Engineer: The target is a MipA/OmpV family protein from Saccharospirillum: MLPAPSFQLDINGYRLQTRGPGFAADLVPSNRLSLGPVVRYSGGRSEDDLGEKGKGLPTVPASVETGLSVGSGIPWRVVGVPLPGVALAQLDVFTTLPGGHESPYATASGGWVTSVTDRWSLIGTLGASYYSAEYSDRFFSLDDATAQATGLEAYDADAGWQDLSLTLVSNLRWTPRWSLFTLVSVSRYQGDAARSPIIRQLDARNRYLGVLGVSYQWLGD

The starting minibinder is: MEKKKEDFEEIESALQKIMILAQKRGFDGAPAFALQALAQILRQQNEKNKKSKWLFFFLKFFFNSD

Predicted complex (target, then binder):
Amino acid sequence: MLPAPSFQLDINGYRLQTRGPGFAADLVPSNRLSLGPVVRYSGGRSEDDLGEKGKGLPTVPASVETGLSVGSGIPWRVVGVPLPGVALAQLDVFTTLPGGHESPYATASGGWVTSVTDRWSLIGTLGASYYSAEYSDRFFSLDDATAQATGLEAYDADAGWQDLSLTLVSNLRWTPRWSLFTLVSVSRYQGDAARSPIIRQLDARNRYLGVLGVSYQWLGD
Amino acid sequence: MEKKKEDFEEIESALQKIMILAQKRGFDGAPAFALQALAQILRQQNEKNKKSKWLFFFLKFFFNSD
């Protein structure tokens, strides 16, 4: 089981923190704007990911991605909209570590955070990813030799907006000590990724993630 | 300070695990972005309850479709 370290260090308004399989720094001392570098591990696509359906299809090696992230959160009321909560936006741009095979891509995200009650928080986010031609070739193209060996058609994926996703998170504190956590996410490939023989063979145009969790707090109230 | 960080660590570690799972399964950013927002909310709540300890358990589901 992989360890999952978590930390956040705040130094005079600058911040360094874990972000999933990586780290992010915020170099802007502001409550409404974050900007800074991100580094993270990407697992690519392994033989285990391909499974029996994907036998013979190409793998993608694991890599280290570096990039920049810019983000903002602004209460709706501050921009004159009579809605509760905070509007969120984030733009991430990544590529592989310098000296490797460069595969740049970008992800744009928007979201809404609101406390429906003092005990119930809801978060929704929407994301879209733009893949470079190099990224698309690594993940979605199929050369002639592999197409022949697998009985599929050769395919050349180009750059474009190729992934859309939606995530909903609910955290409900139903007693002073117990809380219920729910996450549901769906991603759907678009454009050239959706038309890839690899994605069709894997039945992976839509990808779904669900999490249901329970937390208990003690010694605090 | 170090003691407070350790007491909250279980929840933040669980959220990091979910972010890692999402990235491994090909979710580029929207789940991580939502989880980042939740972590900030919970961190603010935890600062109000300085002596709080947390236990977090979760089940996960993942599947694909055409």

Analyst: All structures and changes in binding discussed here are computed predictions, not laboratory measurements.

Engineer: What happens with Lys17Arg/Phe33Met/Ser52Asp in the binder?

Analyst: This variant ranks lower than the starting design. Met33, in the second helix, covers the same target patch as phenylalanine, including Leu88, Gln90 and Thr125. Arg17 adds contact with target Met1, and Asp52, in a loop, hydrogen bonds to target Gln217. A flexible methionine may fill that patch less well than a flat ring, but the three mutations cannot be separated.

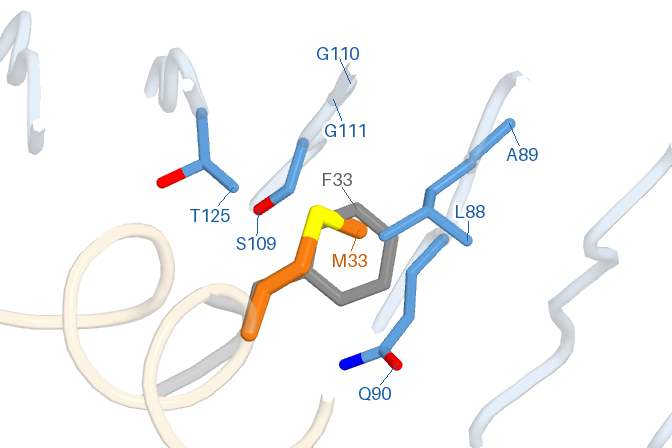
Phe33Met beside target Leu88, Gln90 and Thr125, with the old side chain gray, the new one orange and target residues blue. Throughout, dashed lines are the polar contacts of just the one model drawn; the text goes by what most predictions agree on, which may be fewer bonds.

Engineer: And Phe27Val/Lys60Ala/Ser65Arg?

Analyst: It is predicted to be damaging. Binder Phe27, in the loop between the helices, lies across two target strands, at Ser185 to Ser187 and Arg207 to Leu209. Valine reaches only Arg207 and Leu209. At the end of the binder's strand, Arg65 keeps a backbone bond to target Asn206 but loses serine's other hydrogen bonds, while position 60 remains peripheral. Either loss could matter.

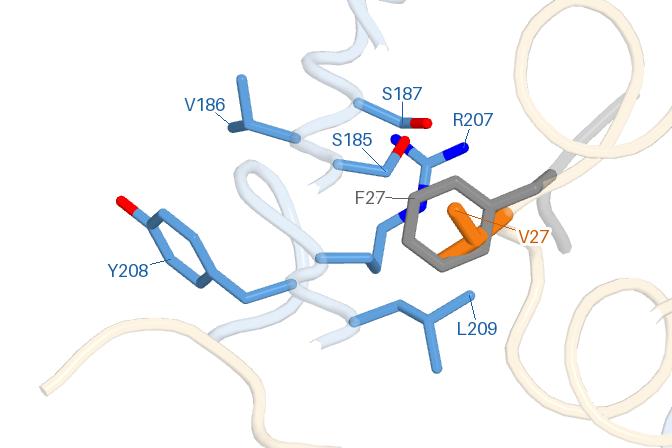
Phe27Val with target Ser185 to Ser187 and Arg207 to Leu209.

Engineer: What about Ala37Leu alone, in the second helix?

Analyst: That ranks lower than the start. Alanine touches target Ile123, and leucine also reaches Leu88 and Val113. However, binder Phe33 loses target Ala89, and binder Asp28 loses its hydrogen bond to target Ser129. The extra bulk may disturb how the helix sits, despite the hydrophobic surroundings.

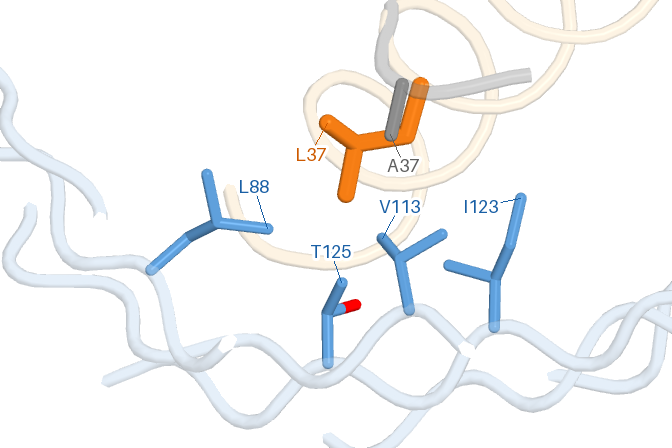
Ala37Leu near target Leu88, Val113 and Ile123.

Engineer: How does Ile20Ala/Gln23Met/Ser52Thr fare?

Analyst: It ranks far lower, and the prediction cannot place the binder reliably. In the starting design's first helix, Ile20 rests against target Gly20 and Pro21, and Gln23 hydrogen bonds to the backbone of target Tyr41. Alanine offers less surface and methionine lacks the amide, which might loosen this helix, though the new contacts are unknown and Thr52 may contribute.

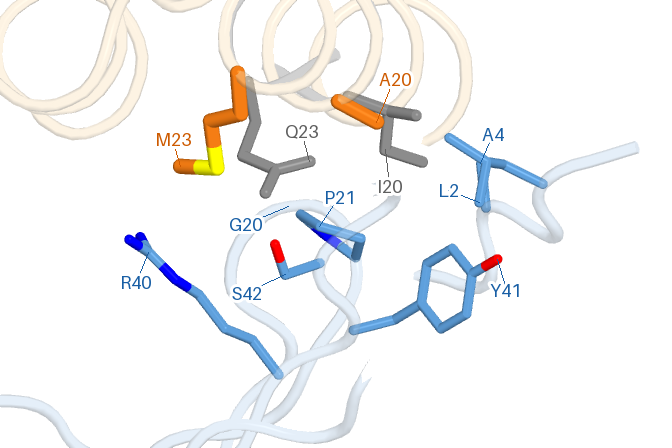
Gln23Met and Ile20Ala near target Gly20, Pro21, Arg40 and Tyr41.

Engineer: What does Leu42Tyr do, further along the second helix?

Analyst: It is predicted to be advantageous, and this variant becomes the current lead. Leucine only grazes target Asn171, whereas tyrosine rests against it and forms a hydrogen bond. Nearby, binder Gln45 gains contact with target Arg173 and a hydrogen bond to Gln217. A longer side chain with a hydroxyl tip seems to suit this polar patch.

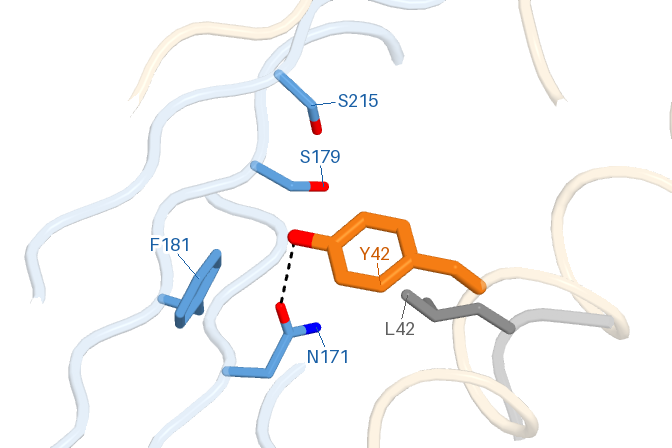
Leu42Tyr with target Asn171, Ser179, Phe181 and Ser215.

Engineer: With Tyr42 carried forward, what about Phe27Met/Tyr42His/Phe56Met?

Analyst: The combination ranks far below the current lead. Met27 keeps most of phenylalanine's contacts but misses target Ser187. His42 still hydrogen bonds to target Asn171 but no longer lies against it. On the binder's strand, Met56 has no stable partner, where phenylalanine touched target Phe181, Val214 and Ser215. All three sites lose contact, so none can be singled out.

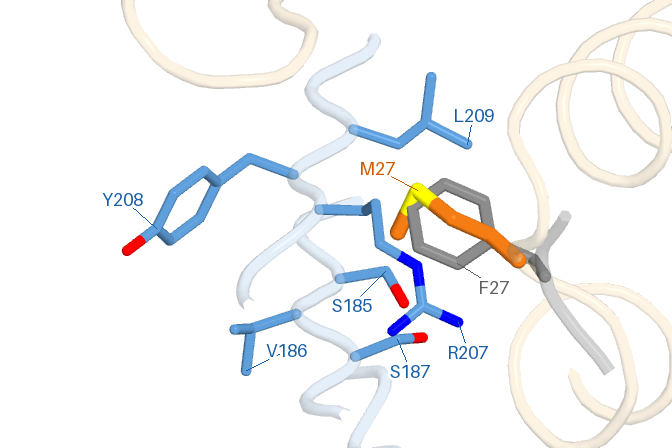
Phe27Met beside target Ser185, Ser187, Arg207 and Leu209.

Engineer: And Gln16Glu/Lys17Ser/Phe63Trp?

Analyst: The predicted damage is large. In the first helix, Glu16 keeps glutamine's bond to the target's Gly20 backbone and adds one to Thr18, while Ser17 bonds to the backbone of target Leu2 and Ala4. But Trp63 loses the backbone pairing that Phe63 made with target Tyr208. Weakened pairing between the binder's strand and the target's sheet may outweigh the new bonds.

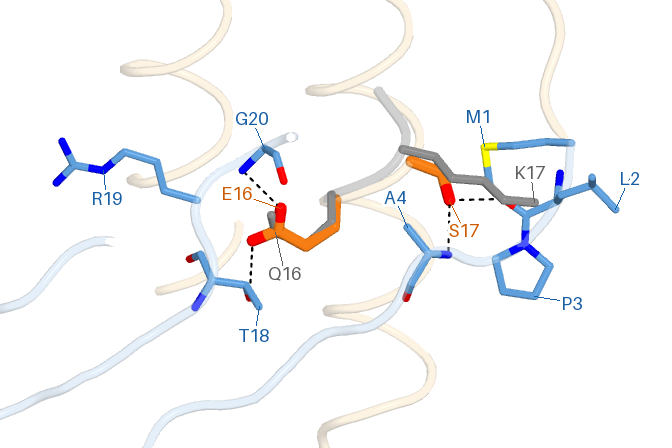
Gln16Glu and Lys17Ser near target Leu2, Ala4, Thr18 and Gly20.

Engineer: Ile18Val removes just one carbon from the first helix. How does it rank?

Analyst: Far lower than the current lead. Both side chains touch target Val211. Elsewhere, binder Gln45 loses target Arg173 and binder Leu55 loses target Trp218, but these shifts do not readily explain so large a drop. Isoleucine may fill a space that valine leaves partly empty.

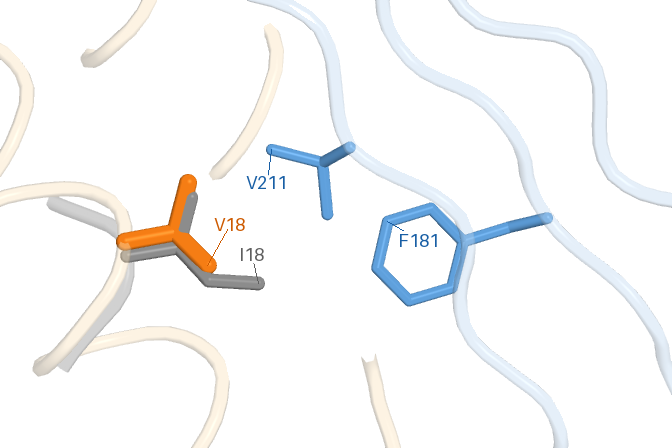
Ile18Val beside target Phe181 and Val211.

Engineer: What comes of Gln16Thr/Phe57Leu/Phe63Gln?

Analyst: This variant is predicted to be strongly damaging. The shorter Thr16 touches target Ala4 and Gly20 but loses the hydrogen bond to Gly20. Leu57 and Gln63 lose their backbone pairing with target Val214 and Tyr208. Binder Phe58 and Lys60 now pair with target Val214 and Leu212, which suggests the strand has slipped by one residue, changing which side chains face each way.

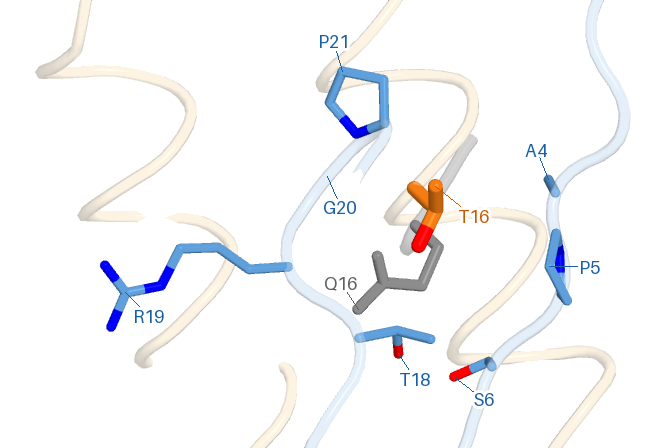
Gln16Thr with target Ala4, Ser6, Thr18 and Gly20.

Engineer: How about Lys17Ile/Phe33Tyr/Phe62Leu?

Analyst: It ranks much lower than the current lead. Ile17 lies against the target's N-terminus. Tyr33 hydrogen bonds to the backbone of target Ser72 and Ala89 but leaves Ser109 and Thr125, so its hydroxyl may draw the ring out of place. Leu62, replacing a phenylalanine with little contact, pairs with target Gly210, normally the partner of binder Phe61. The strand could again be out of register.

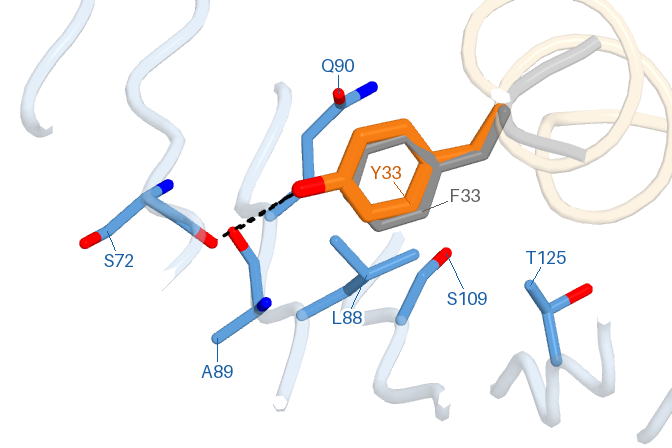
Phe33Tyr among target Ser72, Ala89, Ser109 and Thr125.

Engineer: What does Phe27His do by itself?

Analyst: It is predicted to be very damaging. Histidine keeps most of the ring's contacts and adds hydrogen bonds to target Ser187 and the Tyr208 backbone. The contacts alone do not explain the result. Plausibly the site favors a large nonpolar ring, and the new bonds fail to repay the cost of stripping water from a polar one.

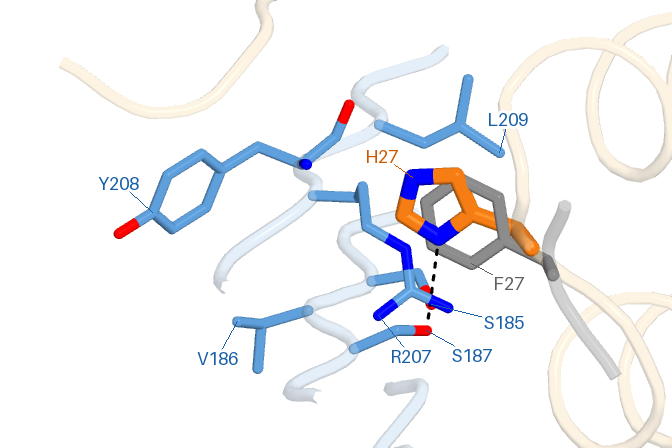
Phe27His with target Ser187, Arg207, Tyr208 and Leu209.

Engineer: And Phe27Arg at the same position?

Analyst: That also ranks far lower. Arginine leaves phenylalanine's site altogether, forming a salt bridge with target Glu65 and hydrogen bonds to Ser42 and Tyr135. Neighboring binder Gly26 loses its backbone bond to target Arg207. With valine, methionine and histidine, this suggests that the loop needs phenylalanine's combination of size, flatness and hydrophobicity.

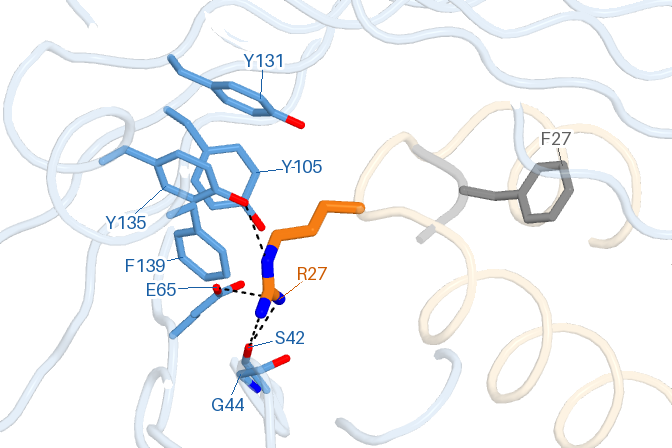
Phe27Arg near target Ser42, Glu65 and Tyr135, with the old binder superimposed on the new pose.

Engineer: What is the result for Glu9Gln/Phe56Val/Leu59Lys?

Analyst: This variant ranks higher and becomes the current lead. Gln9, in the first helix, just brushes target Ser6, where glutamate had no steady partner. Val56 keeps target Phe181 but gives up Val214 and Ser215, and Lys59 retains the backbone pairing with target Leu212. Binder Tyr42 now touches and hydrogen bonds to target Ser215, and binder Glu12 bonds to target Ser6. Valine favors strands and may leave room for Tyr42, but no variant isolates its effect.

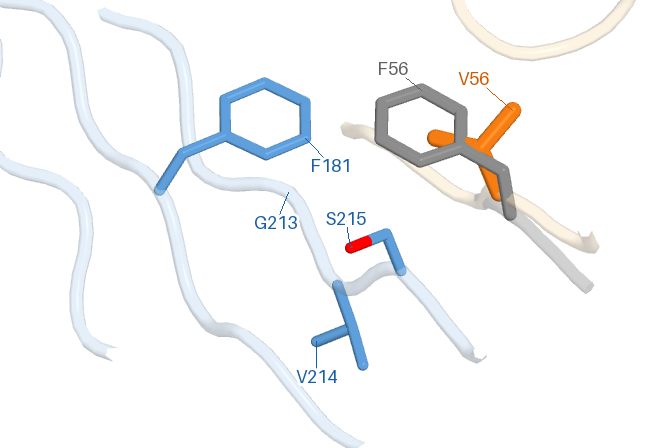
Phe56Val beside target Phe181, Val214 and Ser215.

Engineer: Keeping those three, what about Gly29Lys at the start of the second helix?

Analyst: It is predicted to be damaging. Glycine lightly touches target Thr107 and Ser109. Lysine reaches Tyr105 but brings its positive charge close to target Arg40. Binder Gln23 loses contact with that arginine, and binder Ala30 no longer nestles against target Thr125 and Leu126. Repulsion and added bulk are both plausible causes.

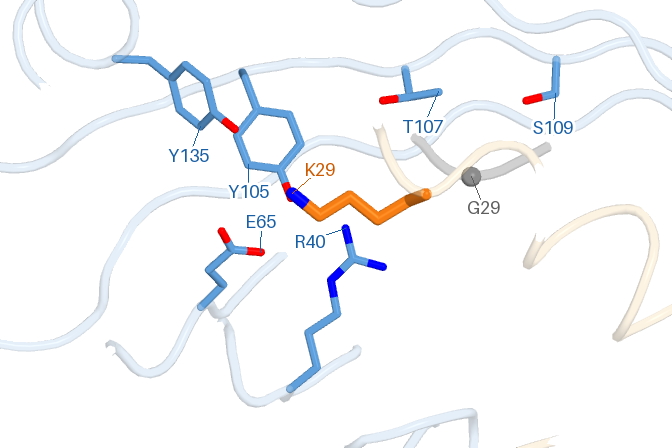
Gly29Lys near target Arg40, Tyr105, Thr107 and Ser109.

Engineer: And Leu38Pro/Phe63Tyr/Asp66Asn?

Analyst: It ranks far lower, with no dependable placement of the binder. In the current lead, Leu38 sits against target Val169, Asn171 and Phe181. Proline lacks the backbone hydrogen a helix needs, so it could disrupt the second helix. Phe63 and Asp66 normally meet target Tyr208 and Asp203. Asparagine would remove a like-charge pairing with the latter, but neither strand-end mutation can be judged separately.

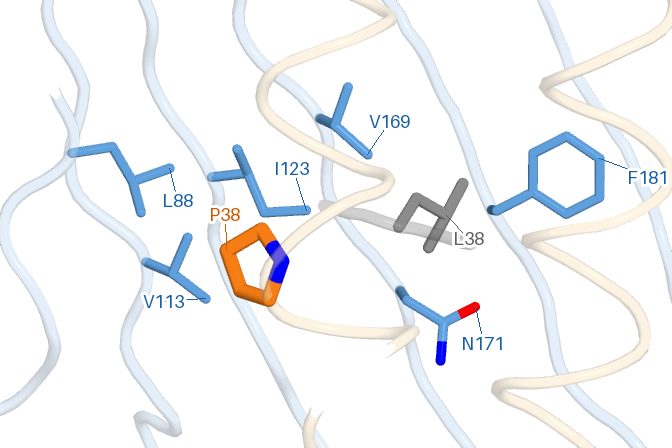
Leu38Pro near target Val169, Asn171 and Phe181, with the variant superimposed on the earlier design's pose.

Engineer: How does Ile20Phe/Asn49Lys/Trp54Arg compare?

Analyst: It falls far below the current lead. Phe20 keeps target Pro21 and trades Gly20 for Leu2 and Tyr41, while Lys49, in a loop, loosens asparagine's contact with target Leu219. Trp54 lay along target Ser215 to Gln217. Arginine instead hydrogen bonds to Ser215 and Gln217, and binder Tyr42 and Gln45 lose their bonds to those same residues. It may be competing with them for partners.

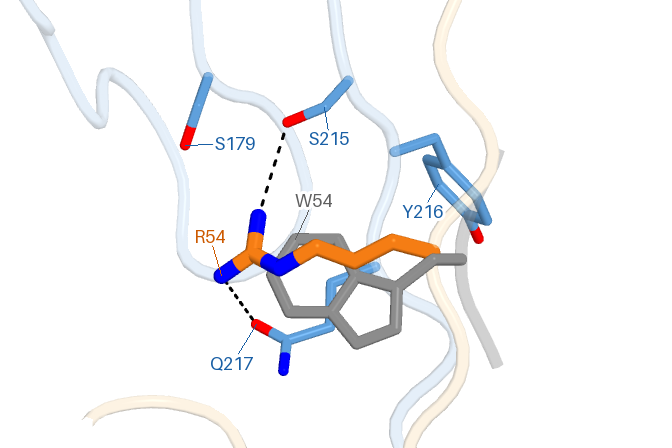
Trp54Arg with target Ser215, Tyr216 and Gln217.

Engineer: What about Leu21Ser/Leu38Phe/Ser65His?

Analyst: The mutations together are predicted to be highly damaging. Ser21, in the first helix, gives up leucine's hydrophobic contact with target Leu209. Phe38 trades target Val169 for Ile123, and binder Tyr42 loses its hydrogen bond to target Asn171, perhaps through crowding. His65 keeps backbone bonds to target Asn206 but loses those to Asp203 and Arg205. Any of these could contribute.

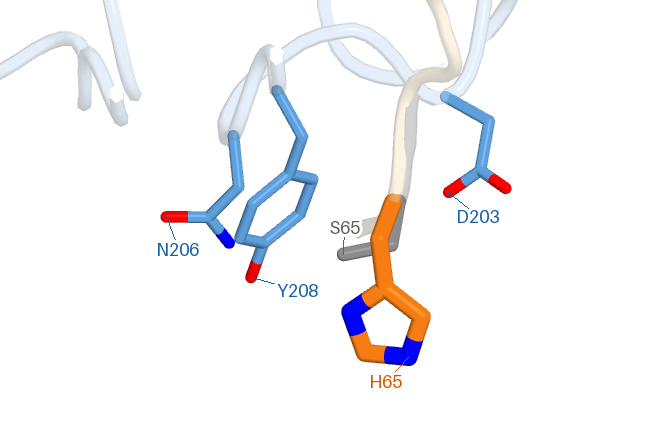
Ser65His beside target Asp203, Asn206 and Tyr208.

Engineer: Which design ranks best overall?

Analyst: The one carrying Glu9Gln/Leu42Tyr/Phe56Val/Leu59Lys. It ranks far higher than the start, and its interface is predicted with confidence. Its sequence is: MEKKKEDFQEIESALQKIMILAQKRGFDGAPAFALQALAQIYRQQNEKNKKSKWLVFFKKFFFNSD

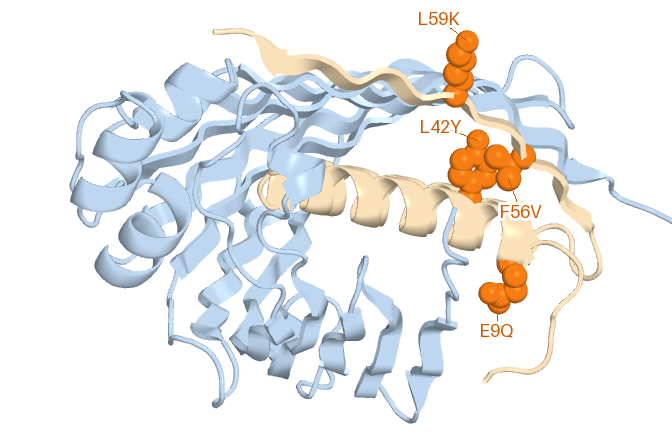
The whole final complex, with the target pale blue, the binder pale orange and side chains that differ from the start as orange spheres.

Engineer: So what does this target want from a binder?

Analyst: The predictions favor a strand that extends the target's sheet, with two helices lying against the target. Binder residues 53 to 65 pair through their backbone with the target from Trp218 back to Asp203. Variants that shift this pairing rank far lower, and every replacement of binder Phe63 comes in a lower-ranking variant.

The clearest side-chain preferences come from single mutations. They favor phenylalanine at binder position 27, spanning target Ser185 to Ser187 and Arg207 to Leu209, and isoleucine at 18 against target Val211. Small residues are preferred at 29 and 37. At 42, tyrosine offers both a ring and a hydrogen bond to target Asn171, and also reaches target Ser215 in the design with Val56.

Combined mutations give weaker support for keeping the binder's hydrophobic Ile20, Leu21, Phe33, Leu38 and Trp54, its hydrogen-bonding Gln16 and Gln23, and Ser65 at the strand's end.

The predictions argue against polar or charged residues at binder position 27, positive charge beside target Arg40, extra bulk at 37 and, more tentatively, proline within the second helix. New hydrogen bonds appear in many lower-ranking variants, so they seem most useful when the existing hydrophobic fit and strand pairing are preserved.